Designing a minibinder against ribosomal protein eS24

The target is eS24, a protein of the small ribosomal subunit of Halorubrum lacusprofundi.

Target sequence: MDVDIISEEENPMLHRTDIRFETTHEEATPSRLSVRDSLAAKLDKASEEVVVHELDTKFGMRKTIGYAKVYDTAEDALDVEQEYMLERNKIGGEVEADAEEA

Starting binder, 94 residues: SREKREILREMERVENPRRRRIARRVYARYEAGLSPEEAKRQKQSILSFDEILNIRSPRRMVRRLERAAEYARREGMRELERGIRAFLREFRRQ

Folding the sequences together gives this model.
Amino acid sequence: MDVDIISEEENPMLHRTDIRFETTHEEATPSRLSVRDSLAAKLDKASEEVVVHELDTKFGMRKTIGYAKVYDTAEDALDVEQEYMLERNKIGGEVEADAEEA
Amino acid sequence: SREKREILREMERVENPRRRRIARRVYARYEAGLSPEEAKRQKQSILSFDEILNIRSPRRMVRRLERAAEYARREGMRELERGIRAFLREFRRQ
Repeated sequence: MDVDIISEEENPMLHRTDIRFETTHEEATPSRLSVRDSLAAKLDKASEEVVVHELDTKFGMRKTIGYAKVYDTAEDALDVEQEYMLERNKIGGEVEADAEEA
Repeated sequence: SREKREILREMERVENPRRRRIARRVYARYEAGLSPEEAKRQKQSILSFDEILNIRSPRRMVRRLERAAEYARREGMRELERGIRAFLREFRRQ
């Protein structure tokens, strides 16, 4: 799976960068987490810092266009992202539970 | 202006009715102080304020608003800083 960055827009106020990207894949449409992990590796980021929002694969094509929000830290993502999006990206479930006990 | 109308339209994405009501009052006063050129330059920061208002936890929202007000102050976005601080004042009273 190859990942190419189409655009980046910094958002210092939210401590993140908004990214549009393209993946090229050889066979089946990749999973959300596979895309997230490949993008994180390309950006030299931890998986918990990358939140994939949109994936759009055109029928019959081996390309997927994506939109992700890449945070400075995992804690920044936990603050801003809605719970359902964190769950789809498997981010922060255990960390958030610990915080509520405090 | 076109930019101001877009900002107002995006404020309807604030899901919590109480937060949305306060935000609309604050933005109405803040918007009056912005030129069309200022609104264009500050659009990302203004829309980021709306995203903070959708943070579920009130405590986390308040902490992020305080950090955002400091960022706005540092960047010379005086009307945005005042708007954020006015929101906080209003939110804590109600």

The site on the target centres on a hydrophobic loop, P12, M13 and L14. Around it lie polar strand residues (E9, E10, N11, H15, R16, K69), an acidic helix (E75, D76, D79, V80) and loop residue Q82. The binder meets it mainly with helices 3 and 4. All structures and binding outcomes here are computed predictions, not measurements.

1. What do E15H, Q44H, S48M and Y71I do to the starting design? Result: a large predicted loss. In the starting binder, helix 3 residues Q44 and S48 hydrogen-bond to the target strand from E9 to N11, while S48 and helix 4 residue Y71 cover the hydrophobic loop. Binder loop residue E15 only grazes target Q82. The mutant cannot be placed reliably, so no one mutation takes the blame, though methionine cannot replace serine's hydroxyl.

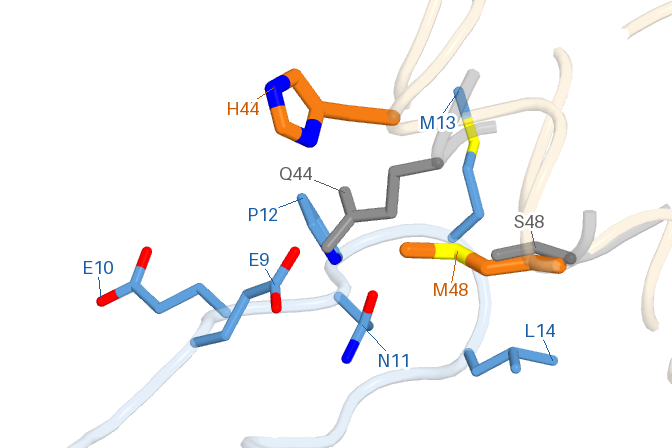
Binder mutations S48M and Q44H, with old side chains gray, new ones orange and target residues E9 to L14 blue. Only one of the repeated predictions is pictured each time, with dashes for its possible hydrogen bonds; some don't hold up in repeat predictions, and the text doesn't count them.

2. How does the binder fare with K4L, I7L, I22L and I55T? Result: the predicted loss is large, with no dependable pose. Only loop residue I55 has a steady contact beforehand, against target D79. Threonine may be too small or polar there, or the mutations in helices 1 and 2 may disturb the fold.

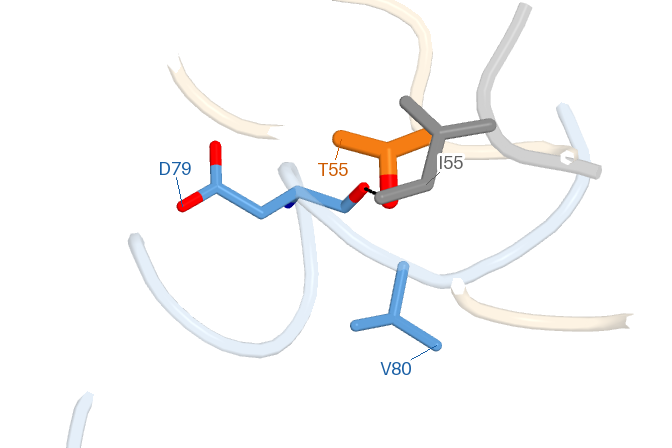
Binder mutation I55T beside target D79 and V80.

3. What follows from S45A and R64Y? Result: a predicted gain, making this the best design so far. On helix 4, R64 forms salt bridges with target D76 and D79. Tyrosine instead hydrogen-bonds to D76 and lies against target L14, H15, D79 and V80, so its ring plausibly fills the space between loop and helix while its hydroxyl suits the acidic edge. Position 45 on helix 3 just brushes target M13 either way.

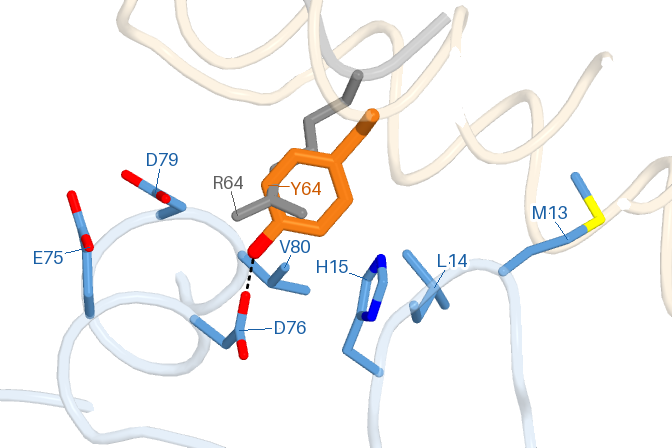
Binder mutation R64Y among target L14, H15, D76, D79 and V80.

4. What about E6A and R93S? Result: essentially no predicted change, and neither is kept. Position 6 in helix 1 and position 93 near the binder's end have no lasting target contact before or after.

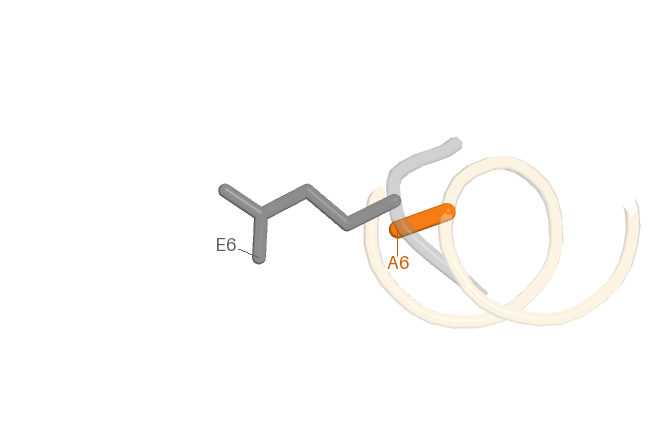
Binder mutation E6A, with no target residue near enough to draw.

5. What happens with E15R, R56P and Q67 in place of R67 (R67Q)? Result: together they bring a predicted gain, and all are carried forward. Binder R15 hydrogen-bonds to target Q82, which glutamate hardly reached. Proline at loop position 56 gives up hydrogen bonds to the backbone of target L78 and E81, but the backbone of binder N54 now bonds to Q82, perhaps because the loop is stiffer. On helix 4, Q67 preserves the hydrogen bond to target H15. The credit cannot be divided among them.

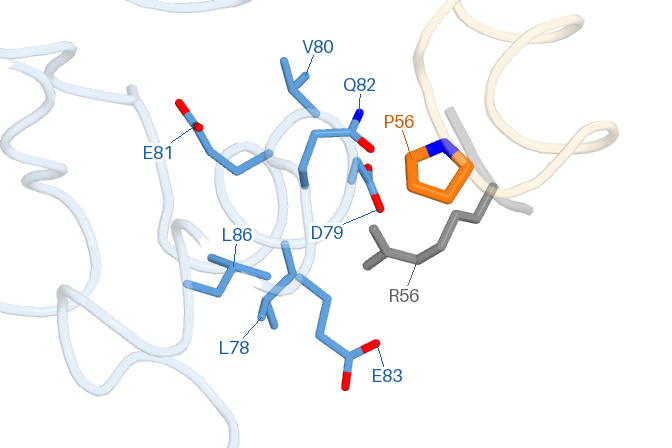
Binder mutation R56P beside target L78 to E83 and L86.

6. Do E6A and E75Q in the binder matter? Result: predicted binding stays about level, so both are set aside. Each removes a negative charge, in helices 1 and 4 respectively, at a position that does not engage the target.

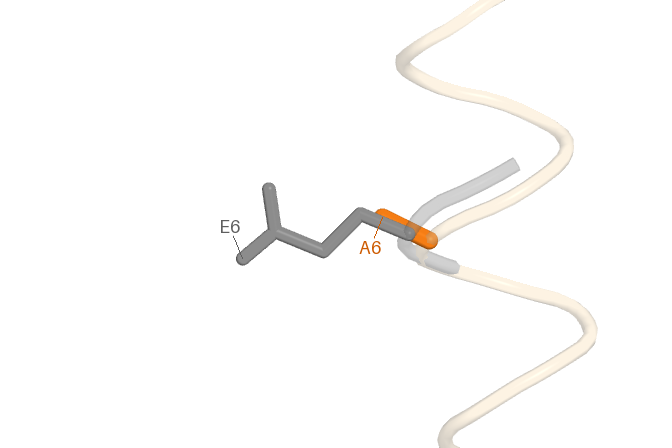
Binder mutation E6A, with no target residue in drawing range.

7. What is the effect of Q44P, I55V and Y64R? Result: a large loss is predicted. P44 drops the hydrogen bonds to target E9 and the E10 backbone, and proline may also distort helix 3. The shorter V55 scarcely reaches target V80. R64 regains salt bridges to target D76 and D79 but lacks the ring's packing against L14 and V80. Any of these could contribute.

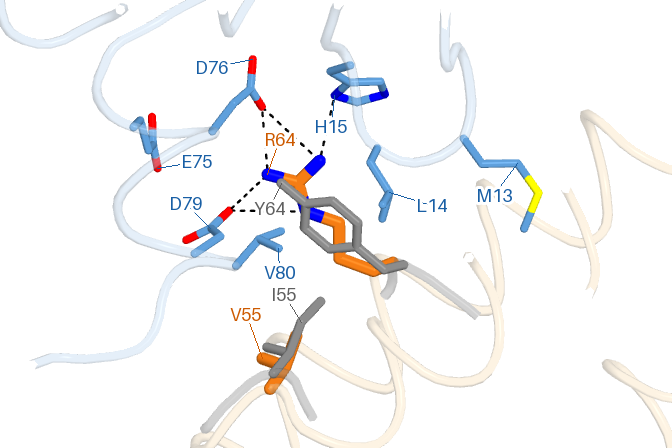
Binder mutations Y64R and I55V near target L14, H15, D76, D79 and V80.

8. Where do A45S and G83A leave the design? Result: about where it was in predicted binding, and neither is adopted. Serine, like alanine, only skims target M13, and position 83 in helix 5 makes no steady contact. Since this undoes S45A with little effect, R64Y probably accounts for the gain in mutant 3.

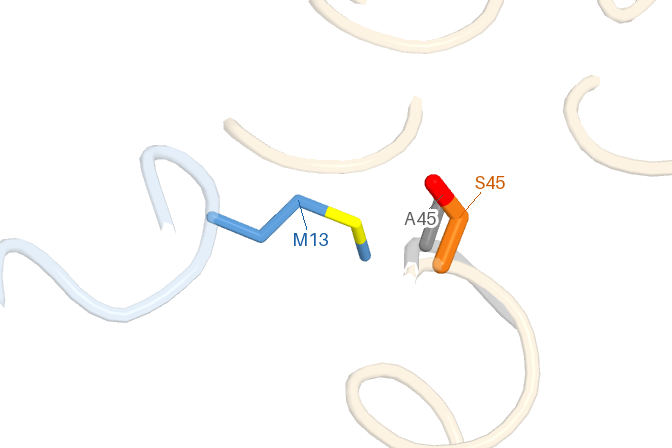
Binder mutation A45S next to target M13.

9. How do E51D, R63N and Y71M play out? Result: they give a large predicted loss. On helix 3, E51 pairs with both R16 and K69 of the target, whereas the shorter aspartate reaches only R16. On helix 4, N63 loses a salt bridge to target D79, while M71 still rests on P12 and M13. Binder S48 also loses its packing against the hydrophobic loop, so the cost may be spread over several positions.

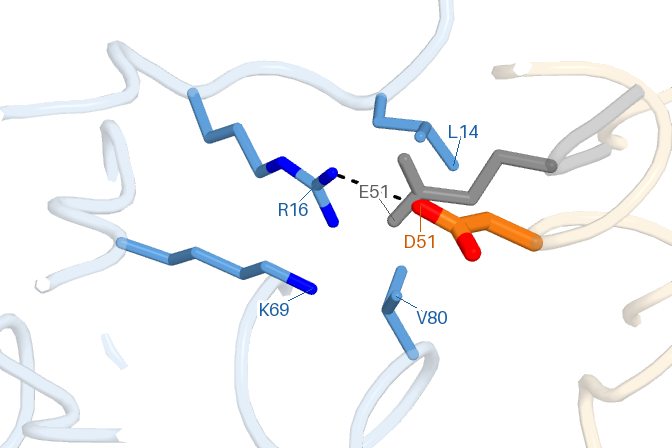
Binder mutation E51D with target L14, R16, K69 and V80.

10. What comes of A28E and Q67E? Result: a predicted loss against the best design so far, still mutant 5. The mutated residues' contacts do not explain it: E67 keeps the hydrogen bond to target H15, and position 28 in helix 2 stays off the interface. Elsewhere, binder Q44 loses contacts with target E10 and N11, and binder N54 its bond to Q82.

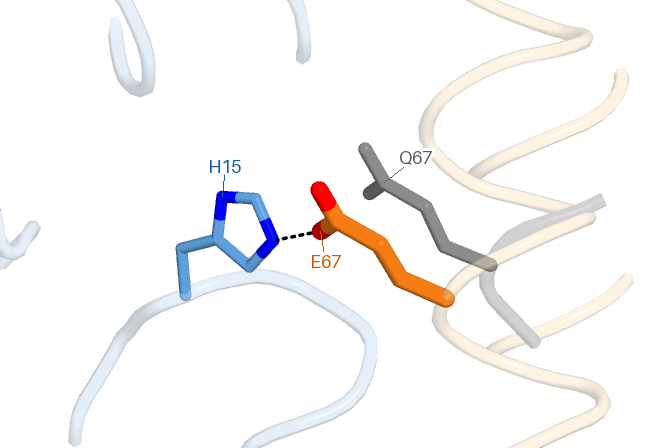
Binder mutation Q67E beside target H15.

11. What if the mutations are Q44H, I55R, R60I and R63Y? Result: a large predicted loss, with no trustworthy pose. Beforehand, Q44 bonds to the target strand, I55 sits against target V80, and R60 and R63 on helix 4 both pair with target D79. Removing two positive charges facing an acidic helix is a plausible cause. Q44H also appears in mutant 1, but likewise in company.

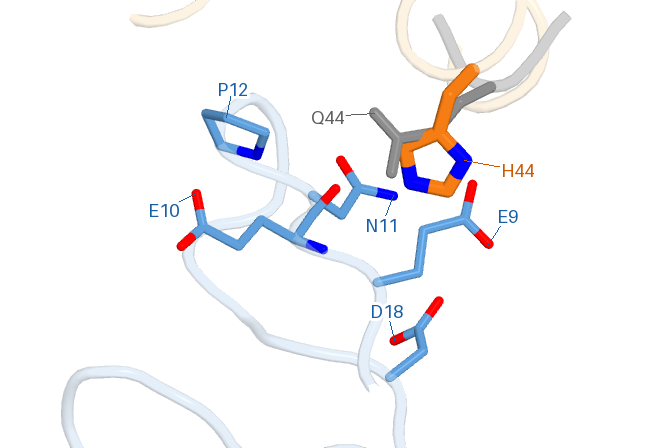
Binder mutation Q44H near target E9 to P12 and D18.

12. How does the design respond to R20K, V26A and A28E? Result: the prediction is little changed, and none is kept. All three lie in helix 2, without steady target contacts before or after. A28E thus seems tolerable, at least in this combination.

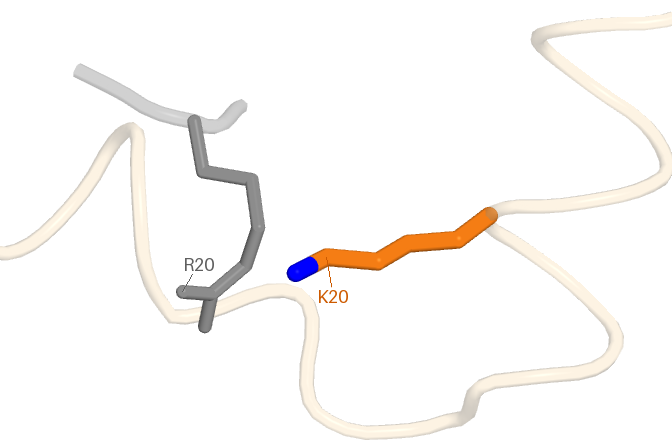
Binder mutation R20K, with the old binder laid onto the new pose and no target residue close enough to draw.

13. What do E3V, L8V, A32R and Q67E bring? Result: a predicted gain, and all four join the best design so far. The contacts offer no clear reason. Positions 3 and 8 in helix 1 and 32 in helix 2 do not engage the target, E67 bonds to target H15 as glutamine did, and binder N54 loses its bond to target Q82. Because Q67E also features in the loss of mutant 10, the accompanying mutations probably matter, perhaps through the binder's own fold.

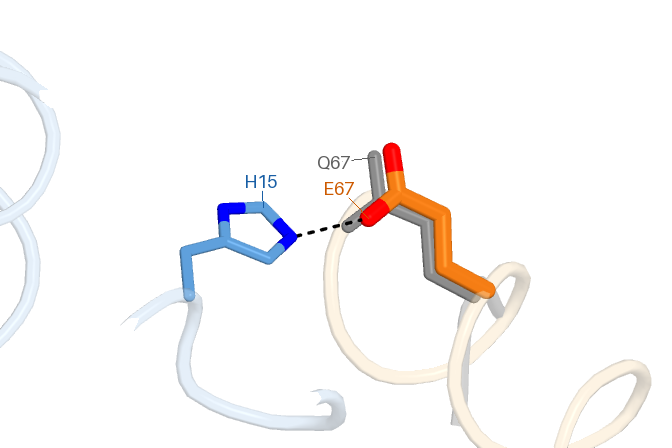
Binder mutation Q67E with target H15.

14. What happens with E70R and G83A? Result: no appreciable predicted change, so neither is taken up. These positions, in helices 4 and 5, lack steady target contacts with either side chain.

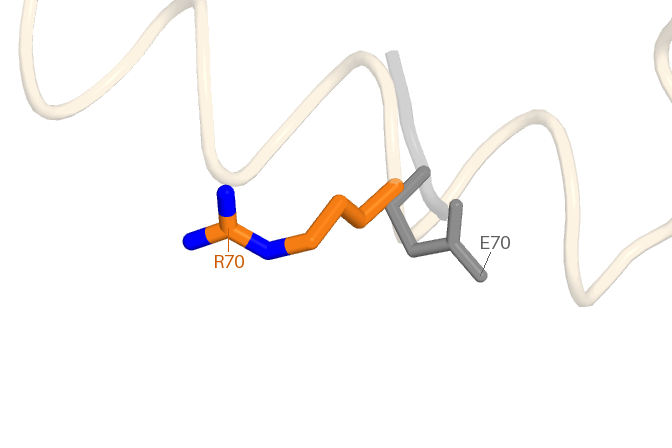
Binder mutation E70R, with no target residue near enough to show.

The best design overall is mutant 13, a large predicted gain over the start with a confidently modelled interface. It carries E3V, L8V, E15R, A32R, S45A, R56P, R64Y and R67E.

Final sequence: SRVKREIVREMERVRNPRRRRIARRVYARYERGLSPEEAKRQKQAILSFDEILNIPSPRRMVRYLEEAAEYARREGMRELERGIRAFLREFRRQ

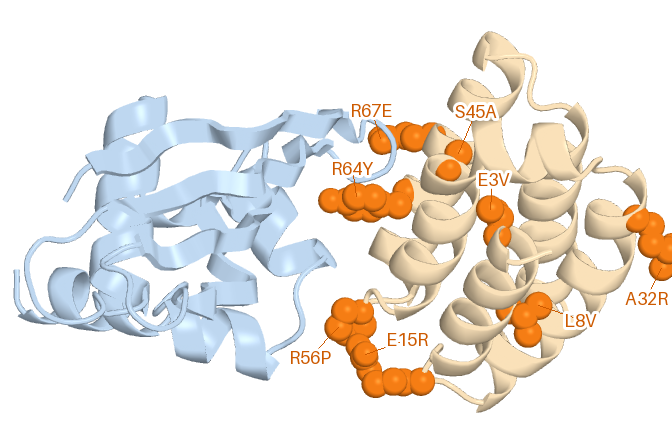
The whole final complex, with the target pale blue, the binder pale orange and side chains that differ from the start as orange spheres.

What does this target want from a binder? The predictions favor hydrophobic cover for its central loop: binder I52 on target L14, A68 on M13, and Y71 on P12 and M13. The best-supported improvement is tyrosine at binder position 64, which packs between target L14, H15 and V80 while hydrogen-bonding to D76 and D79. Binder I55 adds packing on V80.

Around this core, the predictions favor matched polar side chains on the binder: glutamine at 44 and a small serine at 48 for target E9 to N11, glutamate at 51 to span target R16 and K69, arginine at 60 for target E75 and D79, and arginine at 15 for target Q82. Position 67 hydrogen-bonds to target H15 as arginine, glutamine or glutamate.

They disfavor combinations that put histidine or proline at binder position 44, enlarge S48, shorten E51, replace I55, Y64 or Y71, or strip the positive charges facing target D79. These mutations all come in groups, so each individual warning is an inference.